Fitting a nanobody to a gamma-glutamylcyclotransferase family protein

How do you grip a surface made largely of loops? This site on a gamma-glutamylcyclotransferase family protein from Gammaproteobacteria mixes glycines, which offer only backbone, with leucines, prolines, tyrosines and a few charged residues. A binder has to cover the greasy parts while leaving the polar groups a partner, either its own atoms or water. All structures and shifts in binding described here come from computation, and none has been measured.

The target sequence is: MKNRVAVYGTLKQGLANHHYLEKARFLGKDSVTNLVLYDLGPYPGAKLATSKGIEIEIYEVDSLTLAQLDQLEGVNRQNNEQGLYYRTQLKTRLGPAWVYIYNPSVNDRTPIRQGGWPLEKI

The starting nanobody is: EVQLVESGGGVVQPGGSLRLSCAASGFTISNAVLYWYRQAAGIERELIASINKDGYIYYVDSVKGRFTISRDNSENTMYLQMNSLRAEDTGLYYCTAAEMKYVNGRWTHGVYWGQGTLVTVSS

The two are predicted to dock like this:
Amino acid sequence: MKNRVAVYGTLKQGLANHHYLEKARFLGKDSVTNLVLYDLGPYPGAKLATSKGIEIEIYEVDSLTLAQLDQLEGVNRQNNEQGLYYRTQLKTRLGPAWVYIYNPSVNDRTPIRQGGWPLEKI
Amino acid sequence: EVQLVESGGGVVQPGGSLRLSCAASGFTISNAVLYWYRQAAGIERELIASINKDGYIYYVDSVKGRFTISRDNSENTMYLQMNSLRAEDTGLYYCTAAEMKYVNGRWTHGVYWGQGTLVTVSS
């Protein structure tokens, strides 16, 4: 069965982890208002919260690729709360897609409520 | 206490070479993702290279073919070989490490930054 994955961080085209998606089919881009990003340094984390639009890329992946992404993101499939990230379904204009949500606290971080990561400001 | 200490920066002419080192203490780099960033005056820090725990390497286009990132897990040290240096390579170079940590029953990450080493490319 094919899965859709929405990515907002290092898995995006041209970024450090995109090679995990080299064999995946790119389906398109979207902007979603139910994610907020946080800059964690080398990568971002997302929380489910209201935003003004966060840019995502959507890929069609097979089960092997999805498992590799789960391993990359430190997902605990048996207990979502124990992983570094967990994945959940997000409604997109291209249909439902998995998105990785960051478990640790971001209370000490500045939110990104519009646009994307990395920030391309001066 | 976790530390990353860069060394090897200096003044070099265009076309020259430098080798940067990043020595880690207080953690073991073997399971970390390692990064080099650079920061020119008045500009935000930019990622230029990374190497993951499995040896996969990423470069931004502006350094690809000129810079080589490597790691030596036995020396707990990461390197950046910089060849064919240009004036626009001038800046403060930081090493960074990211690892997964288990804290209070949950996975989180440790992200560590060095203080930087200055590279100046000038005639």
């Amino acid at each position: 069965m094919k899965n859709r994955v929405a990515v907002y961080g290092t898995l995006k085209q041209g970024l450090a982890n995109h090679h995990y998606l080299e064999k995946a089919r790119f389906l398109g881009k979207d902007s979603v208002t139910n994610l907020v990003l946080y800059d964690l340094g080398p990568y971002p984390g997302a929380k489910l919260a209201t935003s003004k639009g966060i840019e995502i890329e959507i890929y069609e992946v097979d089960s092997l690729t999805l498992a590799q992404l789960d391993q990359l993101e430190g997902v605990n499939r048996q207990n979502n709360e124990q992983g570094l990230y967990y994945r959940t379904q997000l409604k997109t204009r291209l249909g439902p897609a998995w998105v990785y949500i960051y478990n640790p606290s971001v209370n000490d971080r500045t939110p990104i409520r519009q646009g994307g990561w990395p920030l391309e400001k001066i | 206490e976790v530390q990353l200490v860069e060394s090897g920066g200096g003044v070099v002419q265009p076309g020259g070479s430098l080798r940067l080192s990043c020595a880690a203490s207080g953690f073991t780099i073997s399971n970390a993702v390692l990064y080099w960033y650079r920061q020119a005056a008045g500009i935000e820090r930019e990622l230029i290279a990374s190497i993951n725990k499995d040896g996969y390497i990423y470069y931004v286009d502006s350094v690809k073919g000129r810079f080589t990132i490597s790691r030596d897990n036995s020396e707990n040290t990461m390197y950046l070989q910089m060849n064919s240096l240009r004036a626009e390579d001038t800046g403060l170079y930081y090493c960074t490490a990211a690892e997964m940590k288990y804290v209070n029953g949950r996975w989180t990450h440790g992200v560590y930054w060095g203080q930087g080493t200055l590279v100046t490319v000038s005639s």

Numbering is sequential along each chain, with no antibody scheme. In the starting model, the binder's CDR1 loop meets target Pro42, CDR2 lies along target residues from Gly14 to His19, and CDR3 reaches a patch that includes target Tyr43, Leu84 and Tyr102. Every change is made to the binder, always on the running best, which at first is the starting nanobody.

Q: Binder Tyr56, in CDR2, rests against target His19. Does Tyr56Pro represent an improvement in predicted binding?

A: No, a large regression, and the design cannot be placed reliably on the target. Proline removes the aromatic ring and restricts the backbone, either of which could unsettle CDR2.

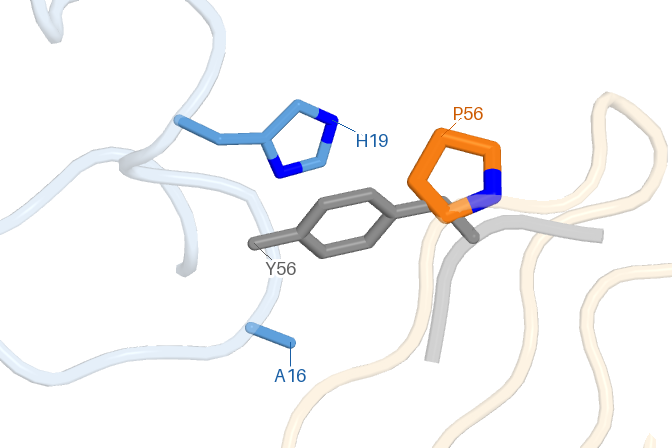
Tyr56Pro beside target Ala16 and His19, with the old side chain gray, the new one orange and target residues blue. These views use one predicted model apiece and draw its polar contacts as dashes; the description keeps to bonds found in a majority of the models.

Q: Thr108, in CDR3, only grazes target Leu84 and Pro104. Does Thr108Phe do anything to binding at all?

A: Yes, it is predicted to weaken it. The ring merely brushes Leu84, so it probably adds bulk without useful burial. Binder Arg106 gains a hydrogen bond to the backbone of target Glu81, but that does not make up the loss.

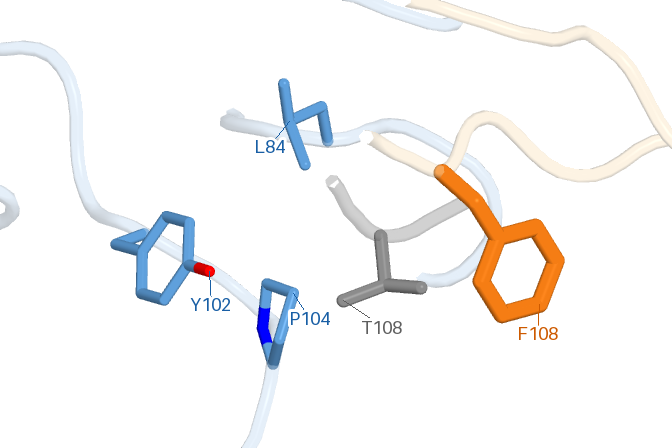
Thr108Phe with target Leu84, Tyr102 and Pro104.

Q: Met100, in CDR3, lies against target Gly74 and Leu84. Might Met100Leu be expected to bind more poorly?

A: Yes, far poorer binding is expected, and no trustworthy complex emerges. Both side chains are hydrophobic, which points to shape: slender, flexible methionine may settle where branched leucine cannot.

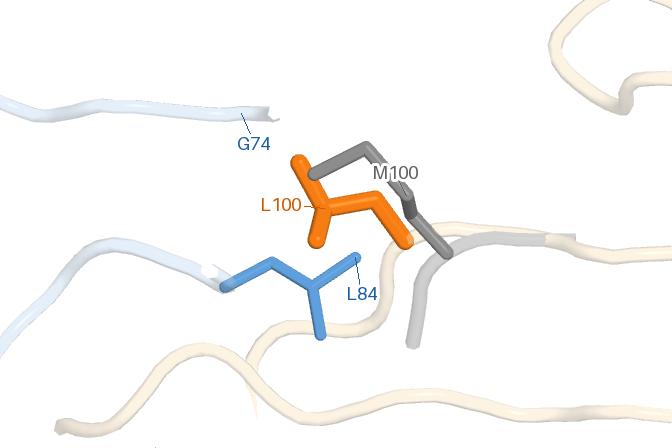
Met100Leu with target Gly74 and Leu84.

Q: Val111, in CDR3, sits on target Pro42. The claim is that Val111Leu is a better predicted binder than the running best. Agree or disagree?

A: Disagree; it is predicted to bind worse. Leucine still meets Pro42, and binder Arg106 again picks up a hydrogen bond to the backbone of target Glu81. The contacts do not explain the decline.

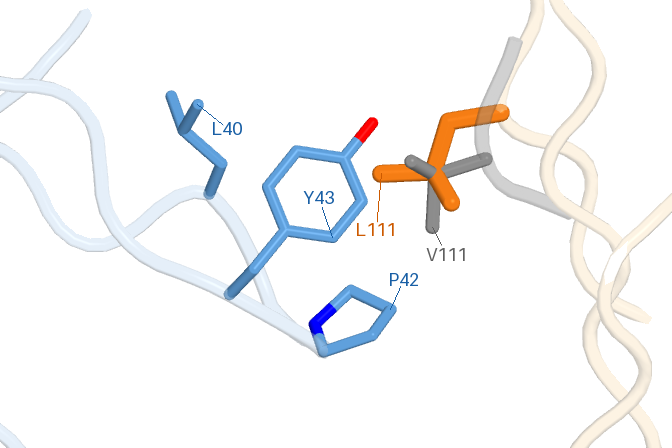
Val111Leu with target Leu40, Pro42 and Tyr43.

Q: Trp107, in CDR3, covers target Gly83 and Leu84, and its backbone hydrogen-bonds to that of target Gln82. With Trp107Asp, would the binder hold on more firmly?

A: No, much less firmly in the prediction, which leaves its position uncertain. Aspartate probably pays a steep price for taking its charge out of water beside a leucine and backbone carbonyls.

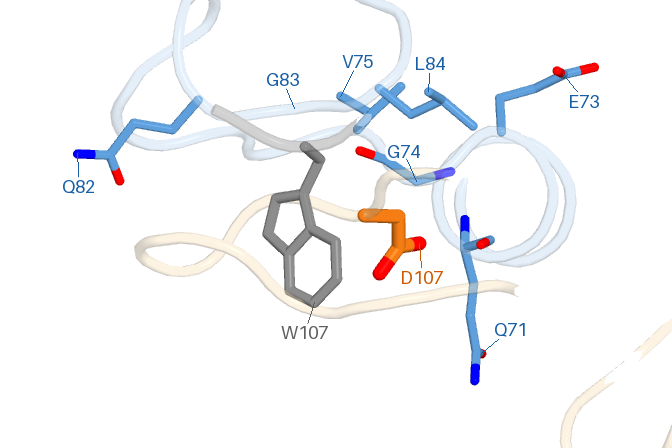
Trp107Asp laid onto the earlier design's pose, near target Gly74, Gln82, Gly83 and Leu84.

Q: Ala98, in CDR3, makes glancing contact with target Pro42 and Tyr43. How would binding shift if the binder took on Ala98Ile?

A: It is predicted to weaken sharply, with no dependable bound structure. Light contact need not mean spare room, and isoleucine may crowd the target or the binder's own loop.

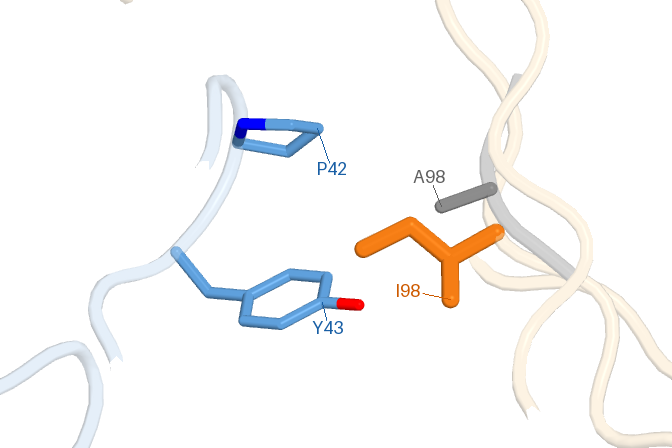
Ala98Ile with target Pro42 and Tyr43.

Q: Arg106, in CDR3, just reaches target Glu81 and Gln82. Is Arg106Ser an improvement in predicted binding?

A: No, it is a severe regression, and the model finds no convincing fit. Such faint contacts hardly account for that, though charges attract over a distance and serine may forfeit a pull toward Glu81.

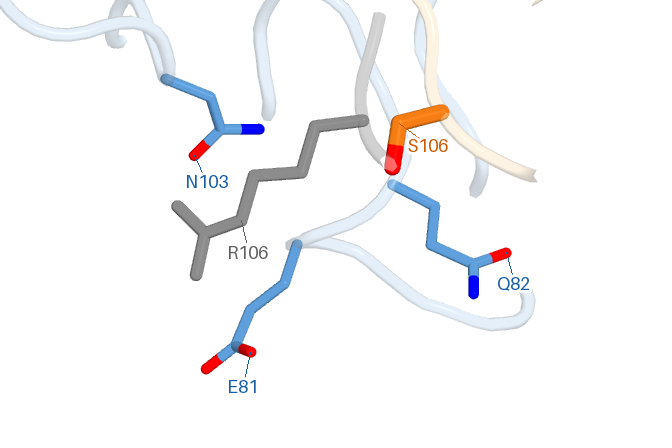
Arg106Ser with target Glu81, Gln82 and Asn103.

Q: Back in CDR2, Tyr56 leans on target His19. Does Tyr56Ser have any effect on binding?

A: Yes, computed binding weakens. Serine stays against His19 and hydrogen-bonds to it, while new hydrogen bonds join binder Asn52 to target Asn17 and binder Asp54 to target Tyr20. These may largely replace bonds to water and so be worth less than the lost ring. The starting nanobody is still the running best.

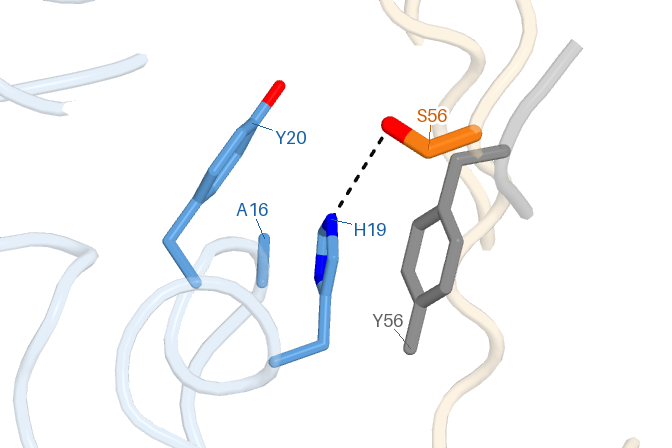
Tyr56Ser with target Ala16, His19 and Tyr20.

Q: Binder Trp107 pairs its backbone with that of target Gln82 and lies over Gly83 and Leu84. Should we expect Trp107Thr to bind more poorly?

A: No; it is predicted to bind better and becomes the running best. Threonine keeps those contacts and adds a side-chain hydrogen bond to the Gln82 backbone. That bond may help, as may replacing a bulky ring with something smaller and still uncharged.

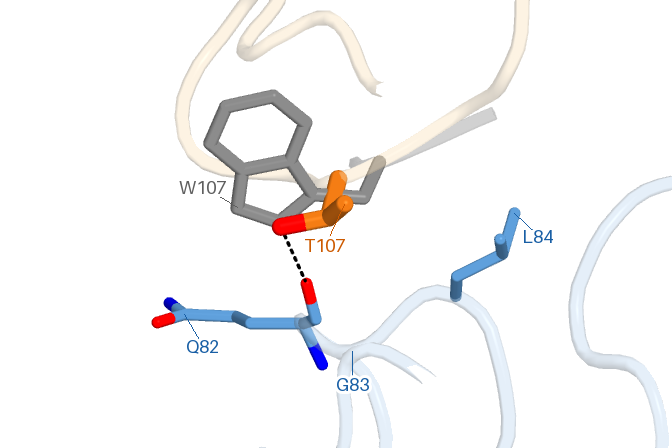
Trp107Thr with target Gln82, Gly83 and Leu84.

Q: Binder Thr107 now bonds to target Gln82 and touches Gly83 and Leu84. The claim is that Thr107Met outdoes the running best. Agree or disagree?

A: Disagree; predicted binding is about equal, so threonine stays. Methionine loses the side-chain hydrogen bond, keeps the other contacts and also reaches target Gly74. Extra packing may offset the lost bond, or both residues may simply fit more easily than tryptophan.

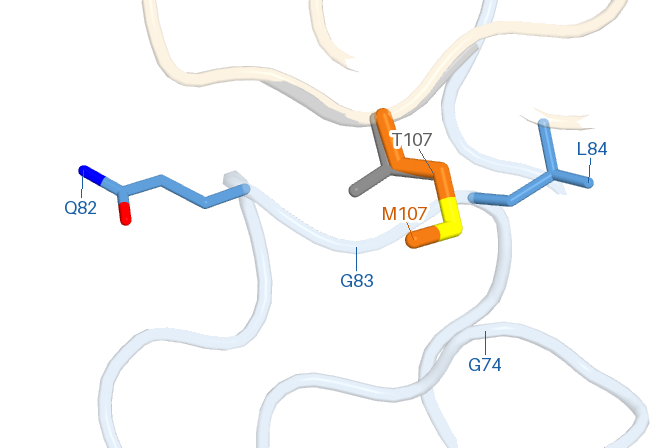
Thr107Met with target Gly74, Gln82, Gly83 and Leu84.

Q: Binder Tyr56 meets target His19, while binder Ala98 skims target Pro42 and Tyr43. Would Tyr56Phe and Ala98Leu together give a firmer hold?

A: No, the predicted hold is far weaker, with no reliable placement. Crowding at position 98 would match the isoleucine result, but the effects of the two changes cannot be separated.

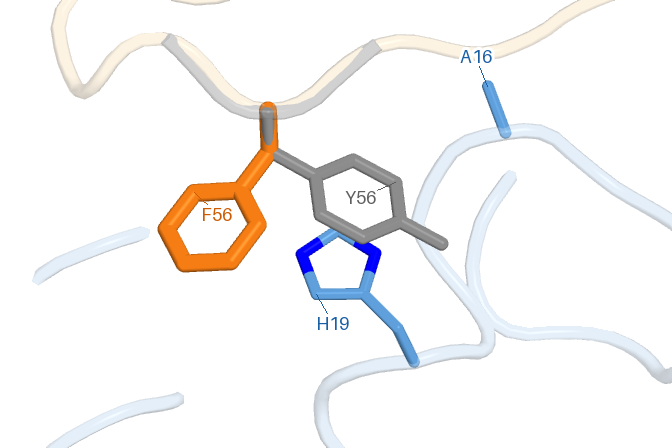
Tyr56Phe laid onto the earlier design's pose, beside target Ala16 and His19.

Q: Tyr58, in CDR2, hydrogen-bonds to the backbone of target Gly14 and rests on Leu15 and Ala16. How would binding shift with Tyr58Phe?

A: It is predicted to strengthen, and this design becomes the running best. Phenylalanine gives up the hydrogen bond and lies against Gly14, Leu15 and Ala16. Perhaps the hydroxyl costs more to strip of water than its bond repays, or the ring sits better without it.

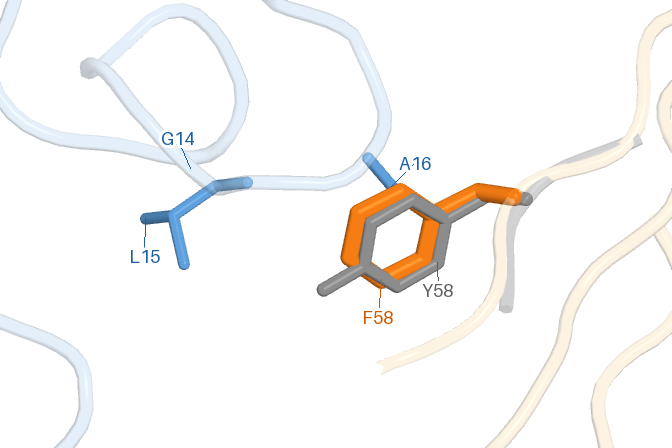
Tyr58Phe with target Gly14, Leu15 and Ala16.

Q: Binder Val111 still contacts target Pro42. Does Val111Ile represent an improvement?

A: No; predicted binding is neither better nor worse, and valine stays. Isoleucine touches target Tyr43 as well as Pro42, to no clear benefit. Valine and isoleucine both branch next to the backbone, which may be why they suit this spot better than leucine.

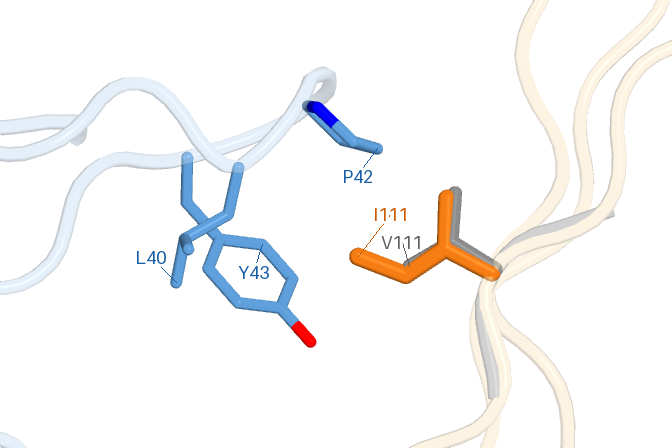
Val111Ile with target Leu40, Pro42 and Tyr43.

Q: Tyr35, in CDR1, presses on target Pro42, and binder Met100 on target Gly74 and Leu84. Does combining Tyr35Trp with Met100Asp do anything to binding?

A: Yes, it greatly weakens predicted binding and leaves no credible complex. Aspartate lacks methionine's reach and brings charge to a nonpolar contact, which is a plausible cause, but the larger ring at position 35 could also contribute.

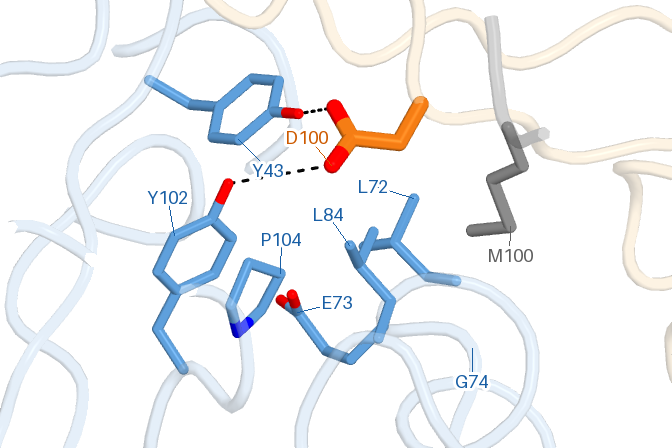
Met100Asp among target residues including Tyr43, Glu73, Gly74 and Leu84.

Q: Binder Phe58 spans target Gly14, Leu15 and Ala16. Might Phe58Leu be expected to bind more poorly?

A: Yes, much poorer binding is expected, and the bound arrangement becomes uncertain. Being hydrophobic is apparently not enough here. A flat ring probably covers this stretch of loop in a way leucine cannot.

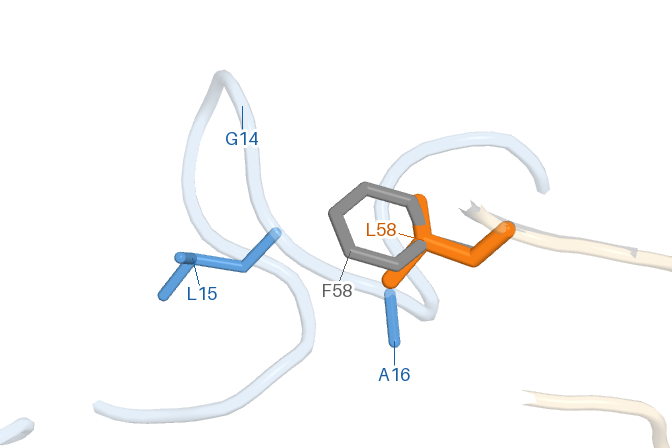
Phe58Leu laid onto the earlier design's pose, with target Gly14, Leu15 and Ala16.

Q: Take the same ring, lying on target Gly14 through Ala16. The claim is that Phe58Lys binds better than the running best. Agree or disagree?

A: Disagree; it is predicted to bind far worse, with no well-defined position on the target. Lysine also lacks a flat face, and its charge is probably hard to accommodate against these nonpolar residues.

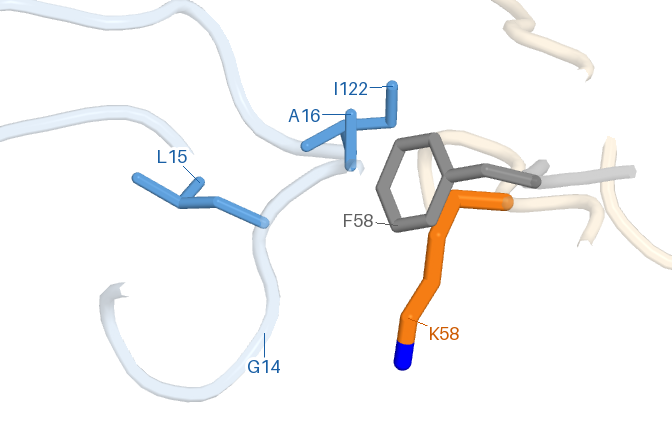
Phe58Lys with target Gly14, Leu15, Ala16 and Ile122.

Q: Ile57, in CDR2, has no consistent contact with the target. His109, in CDR3, nestles among target Leu40, Tyr43, Leu84 and Tyr102 and hydrogen-bonds to the tyrosines. With Ile57Thr and His109Asn, would the binder hold on more firmly?

A: Yes, more firmly according to the prediction, and both changes join the running best. Thr57 likewise makes no lasting target contact. Asn109 keeps the hydrogen bonds and sits against Leu84 and Tyr102, but loses the packing with Leu40 and Tyr43. A compact amide may satisfy the tyrosines with less crowding, or threonine may favor the shape of CDR2. Neither change is tested alone, so neither can take the credit.

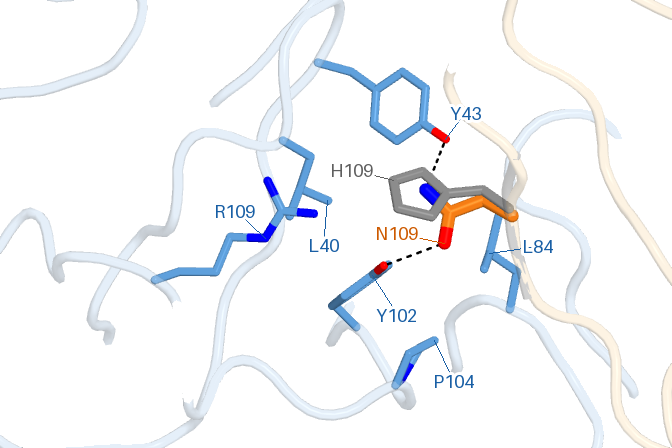
His109Asn among target residues including Leu40, Tyr43, Leu84 and Tyr102.

Q: Binder Tyr56 rests on target His19, and Thr96, in CDR3, lightly brushes target Pro42. How would binding shift if the binder took on Tyr56Arg and Thr96Tyr?

A: It is expected to weaken greatly, and no reliable complex is found. Losing the ring at position 56, adding bulk at position 96, or both could be responsible. The running best is unchanged.

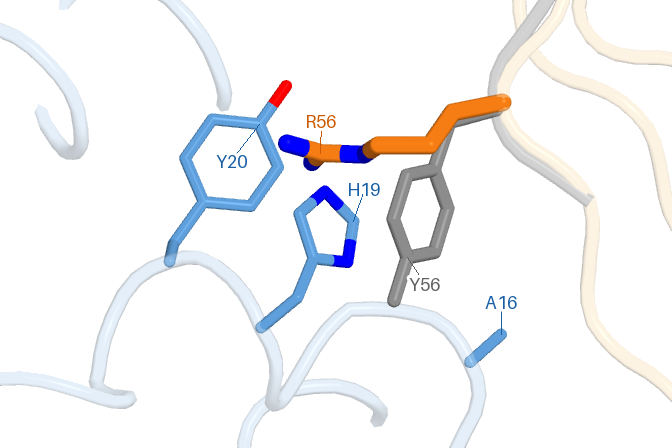
Tyr56Arg laid onto the earlier design's pose, near target Ala16, His19 and Tyr20.

The best design overall carries Ile57Thr, Tyr58Phe, Trp107Thr and His109Asn. Its predicted binding is far better than that of the starting nanobody, and its interface is modelled with confidence.

Its sequence is: EVQLVESGGGVVQPGGSLRLSCAASGFTISNAVLYWYRQAAGIERELIASINKDGYTFYVDSVKGRFTISRDNSENTMYLQMNSLRAEDTGLYYCTAAEMKYVNGRTTNGVYWGQGTLVTVSS

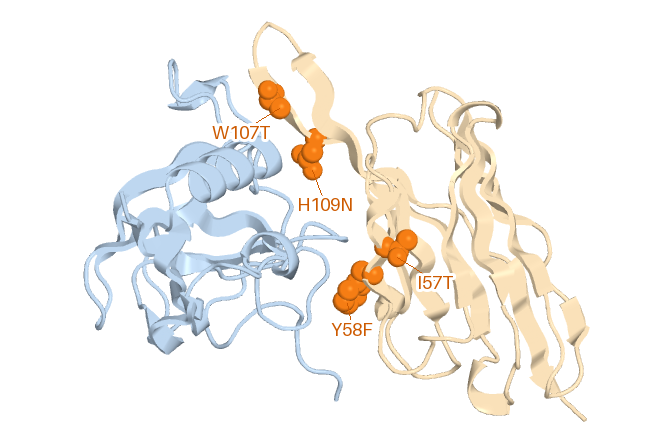
The whole final complex, with the target pale blue, the binder pale orange and the side chains that differ from the start as orange spheres.

So what does this target want from a binder? In CDR2, the predictions favor aromatic rings: tyrosine at position 56 against target His19, and phenylalanine at 58 across target Gly14, Leu15 and Ala16. Target Pro42 is covered by binder Tyr35, which is never changed alone, and by position 111, where valine or isoleucine serves.

Elsewhere in CDR3, they favor flexible methionine at 100 against target Gly74 and Leu84. Position 107 does best with an uncharged residue smaller than tryptophan, either threonine or methionine, its backbone paired with that of target Gln82. Position 109 supplies hydrogen bonds to target Tyr43 and Tyr102, with asparagine favored in the company of binder Thr57. Binder Arg106 is worth keeping, and in the final model it forms a salt bridge with target Glu81 and bonds to its backbone. The binder's framework Glu46 also forms a salt bridge, with target Lys121, though its value is untested.

The predictions argue against added bulk at binder positions 98 and 108, aspartate at 107, loss of the rings at 56 and 58, and leucine as a stand-in at 58, 100 or 111. On this surface they appear to reward a side chain of suitable shape more dependably than an extra hydrogen bond.